# Side-chain chemistry at an antibody interface with a DinB family protein

A helical surface that mixes charged, polar and aliphatic side chains poses a chemical problem: a binder must cover the hydrophobic patches without leaving nearby charges unpartnered. Here the surface belonged to a DinB family protein from Ignavibacteriota, and the binder was an antibody Fv. All structures and binding effects were computed, and none was measured.

Target sequence: MDEYERVALELKNLLSTITQEEFTKIRDPFTKDEDCRSIQSVMKHVVAAGYRYADQFCDFLMKPKENHNYHIYNVLNAIDEFEKVIQLTSETVVGNLQMTREEIQSTLAETRWGQLNIEMMFEHAIVHILRHRRQIEKLLQSGR

Starting Fv: VH: QVQLQESGAEVMKPGASVKISCKATGYDLATYNMEWVKQRPGHGLEWIGEINNRTGETYYNEKFKGKATFTADTSSNTAYMQLSSLTSEDSAVYYCARVFFSDTYWGQGTTLTVSS VL: DIELTQSPATLSVTPGDSVSLSCRASQSVGVNLHWYQQKSHESPRLLIKYIELLVSGIPSRFSGSGSGTDFTLSINSVETEDFGMYFCQQLTGFPRTFGGGTKLEIK

Numbering is sequential along each chain rather than by an antibody scheme. Binder residues are labelled VH or VL, and unlabelled residues are the target's. Each candidate was built on and compared with the parent sequence, the best design up to that point.

## The heavy-chain loops and their light-chain neighbours

With isoleucine in place of VH Thr31 and lysine in place of VL Asn32, the complex was predicted to form far less readily. In the parent, the CDR-H1 threonine lay against Ser90, Glu91 and Val94, and the CDR-L1 asparagine hydrogen-bonded to Lys12. The candidate could not be placed reliably. Repulsion between the lysines was plausible, though neither substitution was tested alone.

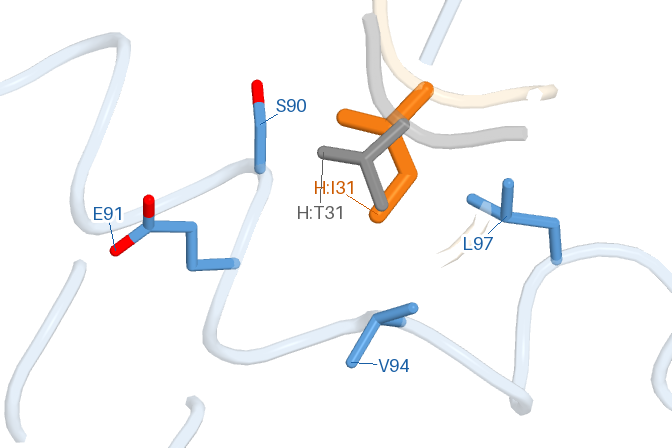
Isoleucine in place of VH Thr31 near Ser90, Glu91, Val94 and Leu97, with the old side chain gray, the new one orange and the target blue. The close-ups each come from a single predicted structure, whose polar contacts are dashed; some don't hold up in repeat predictions, and the text doesn't count them.

Predicted binding with tyrosine in place of VH Phe101 and glycine in place of VH Ser102 trailed the parent's badly. In CDR-H3, the phenylalanine had rested on Glu83 and Ile86, while the serine grazed Asp80 and Glu83. No dependable binding geometry emerged; a buried hydroxyl or a looser loop could have been responsible.

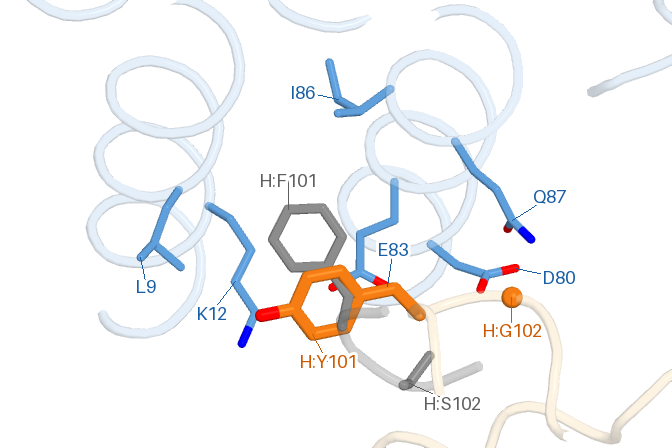
Tyrosine in place of VH Phe101 and glycine in place of VH Ser102, overlaid on the parent's pose near Leu9, Lys12, Asp80, Glu83, Ile86 and Gln87.

The candidate with threonine in place of VH Ser102 was modelled to bind far less tightly, and its orientation was uncertain. The serine's marginal contacts did not explain this, although threonine's branching might have crowded the loop.

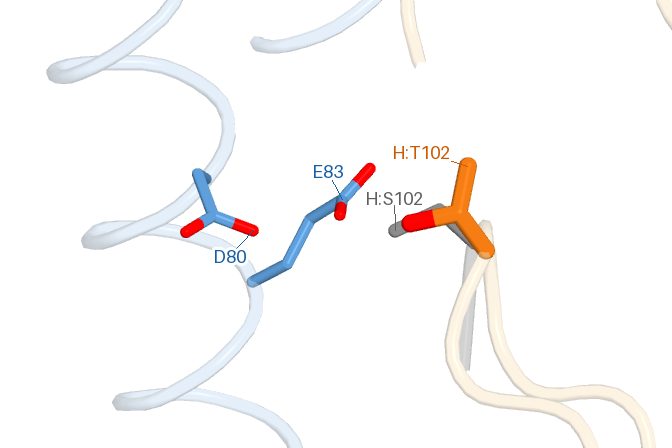
Threonine in place of VH Ser102, beside Asp80 and Glu83.

Tryptophan in place of VH Tyr32, with asparagine in place of VL Leu53, gave a much weaker predicted binder that lacked a settled position. The tyrosine had hydrogen-bonded to Gln87 and Glu91, and the CDR-L2 leucine had covered Leu76, Asn77 and Asp80. Losing either the hydroxyl or the aliphatic cover could have mattered.

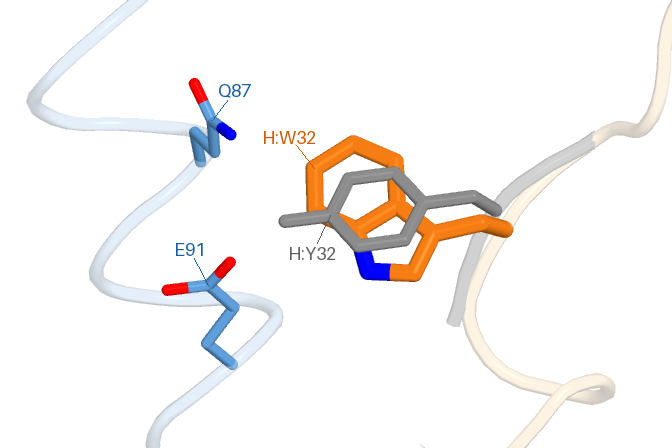
Tryptophan in place of VH Tyr32, overlaid on the parent's pose beside Gln87 and Glu91.

## The rim and the surroundings of Glu83

With alanine in place of VH Asp28 and leucine in place of VL Gly30, the complex was expected to form more readily. Alanine only brushed Val94, against which the CDR-H1 aspartate had lain. Leucine reached lightly to Ser16, where the CDR-L1 glycine had made no lasting contact, and VL Glu52 gained a hydrogen bond to Asn74. Removing a charge beside valine may have helped, but the contributions were inseparable. This candidate became the parent sequence.

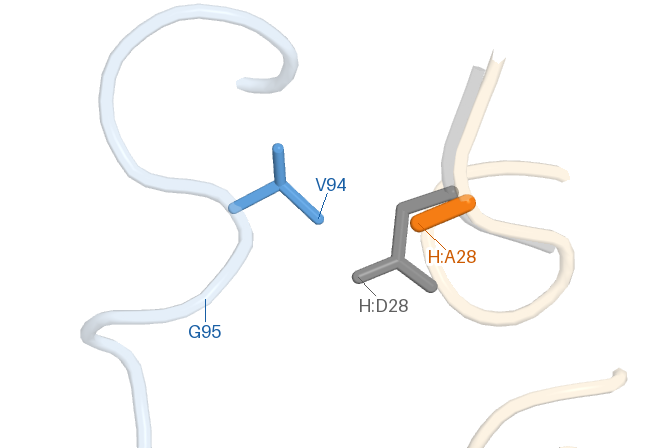
Alanine in place of VH Asp28, near Val94 and Gly95.

Computed binding with threonine in place of VL Leu30 fell far behind the new parent's, and the candidate's placement was unreliable. Leucine's faint contact with Ser16 hardly accounted for this; branching next to the backbone may have suited the loop poorly.

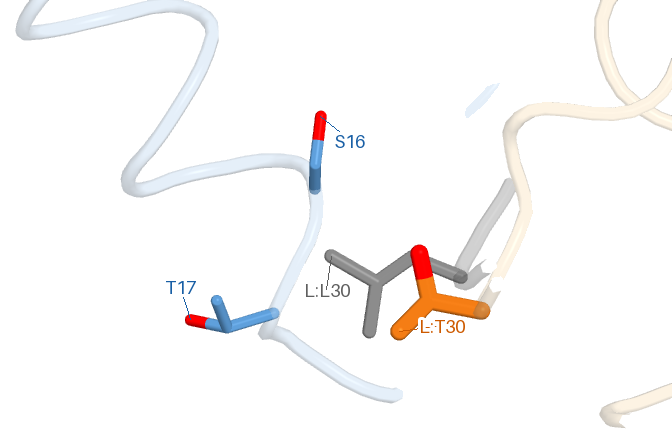
Threonine in place of VL Leu30, overlaid on the parent's pose near Ser16 and Thr17.

The candidate with aspartate in place of VH Ala28 and phenylalanine in place of VL Tyr50 was predicted to bind far less tightly, with no well-defined complex. The CDR-L2 tyrosine had contacted Lys12, Leu76 and Ile79 and hydrogen-bonded to Glu83. Phenylalanine could not supply that bond, but the charge restored near Val94 may also have contributed.

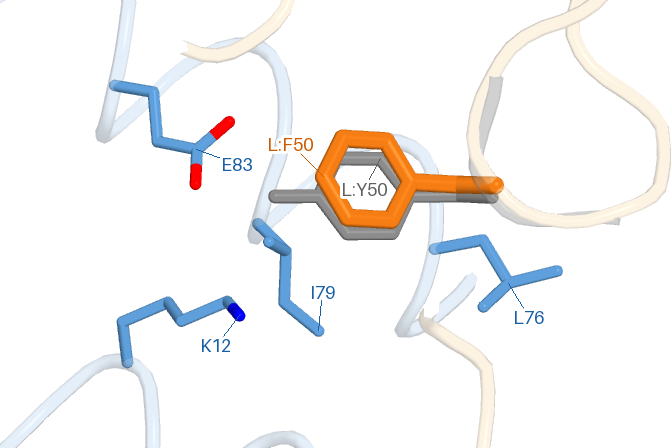
Phenylalanine in place of VL Tyr50, overlaid on the parent's pose among Lys12, Leu76, Ile79 and Glu83.

Histidine in place of VH Arg98, with tryptophan in place of VL Tyr50, produced a much weaker modelled binder of uncertain orientation. The CDR-H3 arginine had only skimmed Gln87 and Glu91. Tryptophan may have been too bulky for the tyrosine's niche, or the lost positive charge may have mattered.

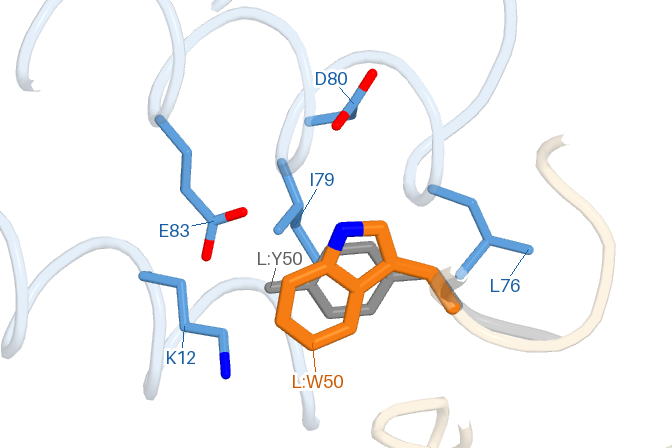
Tryptophan in place of VL Tyr50, overlaid on the parent's pose among Lys12, Leu76, Ile79, Asp80 and Glu83.

## The Val94 patch and the polar contacts

With valine in place of VH Thr31, the complex was predicted to form more readily. In this parent, threonine touched only Ser90; valine also reached Glu91 and Val94, and VH Phe100 gained contact with Ser90. Exchanging a hydroxyl for a methyl probably suited the partly hydrophobic patch without adding much bulk. The substitution was carried forward.

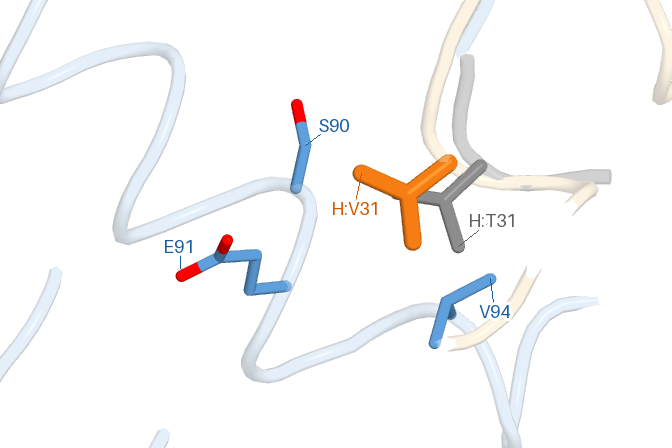
Valine in place of VH Thr31, against Ser90, Glu91 and Val94.

Expected binding with alanine in place of VL Glu52 trailed the parent's. The CDR-L2 glutamate had hydrogen-bonded to Asn74 and lain along Leu76, whereas alanine merely grazed Leu76. Contacts from VH Phe100 to Ser90, VH Phe101 to Leu9 and VH Ser102 to Glu83 also disappeared, suggesting that the glutamate helped seat the whole Fv.

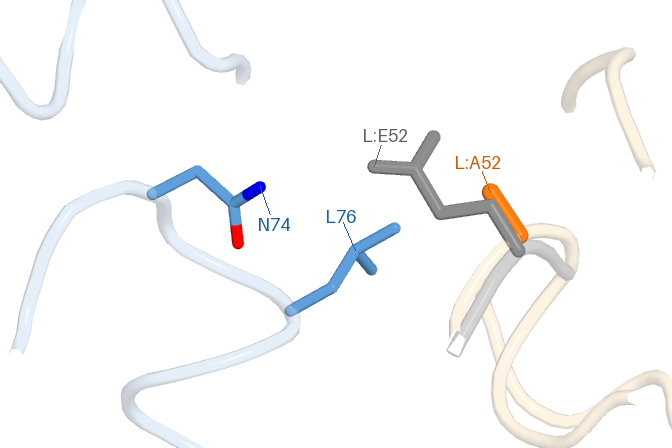
Alanine in place of VL Glu52, near Asn74 and Leu76.

The candidate with phenylalanine in place of VH Tyr32 and proline in place of VH Arg54 was computed to bind far less tightly. Phenylalanine lay against Ser90 and Glu91 without the hydrogen bonds to Gln87 and Glu91. Proline, in CDR-H2, offered nothing to replace the salt bridges with Asp2 and Glu5. These polar losses probably outweighed a new contact between VH Phe101 and Lys12.

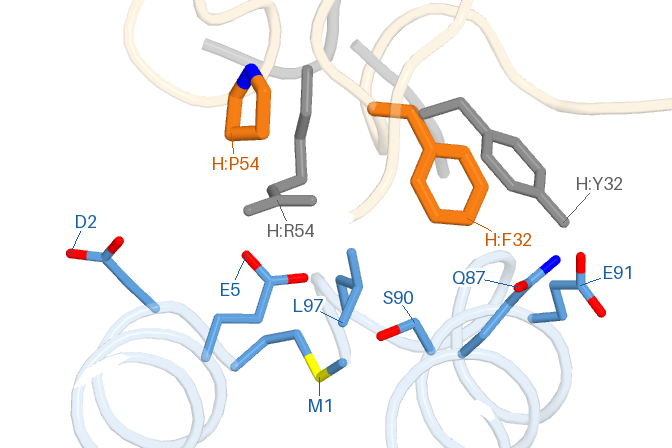
Phenylalanine in place of VH Tyr32 and proline in place of VH Arg54, with Met1, Asp2, Glu5, Gln87, Ser90, Glu91 and Leu97.

Glutamate in place of VH Ser102 made a far weaker predicted binder that could not be positioned with confidence. In this parent, serine hydrogen-bonded to Glu83. A larger, negative side chain near Asp80 and Glu83 probably brought both crowding and repulsion.

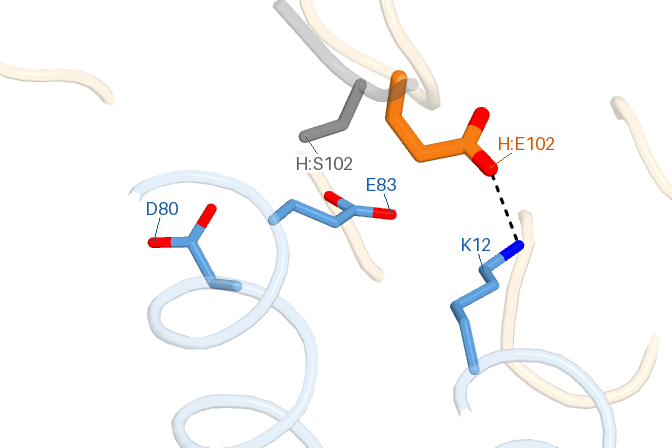
Glutamate in place of VH Ser102, near Lys12, Asp80 and Glu83.

## The N-terminal charges and the central helix

With tyrosine in place of VH Arg54 and isoleucine in place of VL Leu30, the complex was expected to form far less readily. Tyrosine exchanged the salt bridges for a hydrogen bond to Gln98, and isoleucine sat more firmly on Ser16. CDR-H3 lost contact with Ser90 and Leu9, and VH Ser102 switched from Glu83 to Asp80. The lost charge pairing was a likely cause, though the branched isoleucine could have contributed.

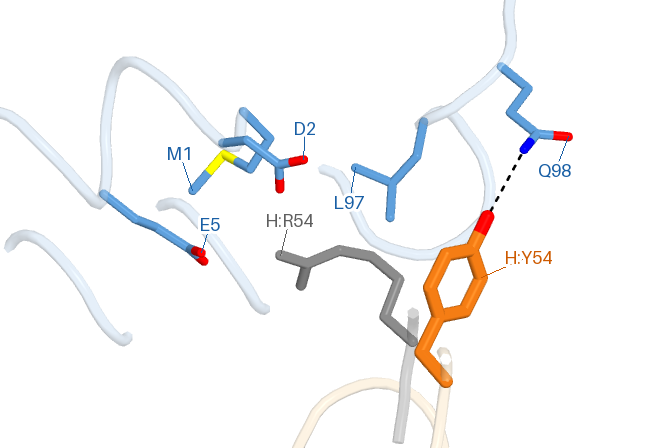
Tyrosine in place of VH Arg54, with Met1, Asp2, Glu5, Leu97 and Gln98.

Predicted binding with aspartate in place of VL Asn32 and arginine in place of VL Leu91 surpassed the parent's. The hydrogen bond to Lys12 became a salt bridge, while hydrogen bonds from VH Ser102 to Glu83 and VH Asp103 to Gln87 were lost. Neither leucine nor arginine, in CDR-L3, made steady target contact. The salt bridge was the simplest explanation, but an indirect effect of arginine remained possible. Both substitutions entered the parent sequence.

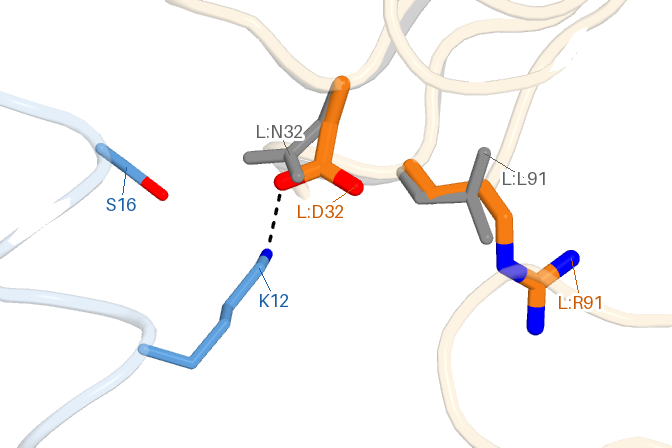
Aspartate in place of VL Asn32 and arginine in place of VL Leu91, with Lys12 and Ser16.

The candidate with isoleucine in place of VH Phe100 was modelled to bind less tightly. The CDR-H3 ring had spanned Ile86 and Gln87, whereas isoleucine reached only Gln87, apparently leaving hydrophobic surface uncovered.

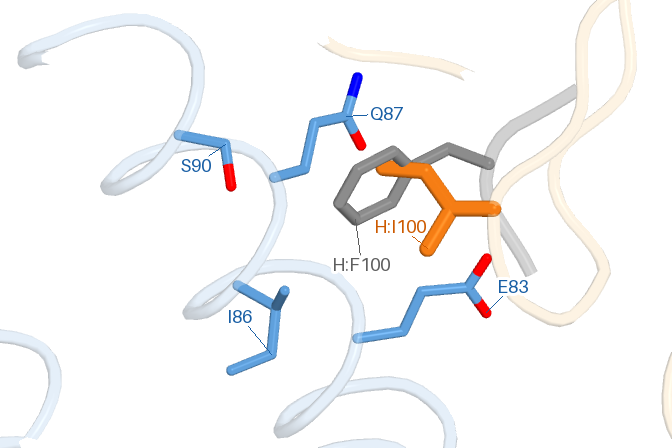
Isoleucine in place of VH Phe100, near Glu83, Ile86, Gln87 and Ser90.

## The assembled interface

The best design carried VH Ala28 and Val31 together with VL Leu30, Asp32 and Arg91. It was predicted to bind far better than the starting Fv, through a confidently modelled interface.

Final Fv: VH: QVQLQESGAEVMKPGASVKISCKATGYALAVYNMEWVKQRPGHGLEWIGEINNRTGETYYNEKFKGKATFTADTSSNTAYMQLSSLTSEDSAVYYCARVFFSDTYWGQGTTLTVSS VL: DIELTQSPATLSVTPGDSVSLSCRASQSVLVDLHWYQQKSHESPRLLIKYIELLVSGIPSRFSGSGSGTDFTLSINSVETEDFGMYFCQQRTGFPRTFGGGTKLEIK

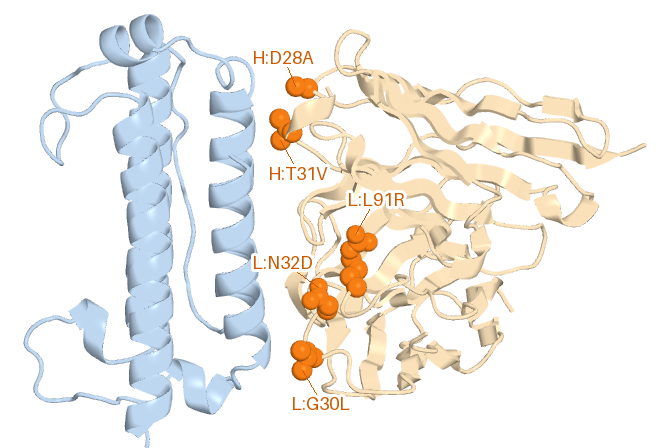
The final complex, with the target pale blue, the binder pale orange and side chains that differ from the start as orange spheres.

The predictions favored hydrophobic cover framed by complementary polar groups. The cover came from VH Val31 on Val94, the rings of VH Phe100 and VH Phe101 over Ile86, and VL Val31, Ile51 and Leu53 around Leu76. Positive side chains faced acidic residues, with VH Arg54 at Asp2 and Glu5 and framework VL Lys49 at Asp80, while negative VL Asp32 faced Lys12. VH Tyr32 hydrogen-bonded to Gln87 and Glu91, VL Tyr50 to Glu83, and VL Glu52 to Asn74.

The predictions disfavored enlarging VH Ser102, shortening VL Glu52, and replacing VH Phe100 with isoleucine or VL Leu30 with threonine. On the less certain evidence of paired substitutions, they also argued against changing either of those tyrosines, removing VH Arg54, or placing a positive charge opposite Lys12.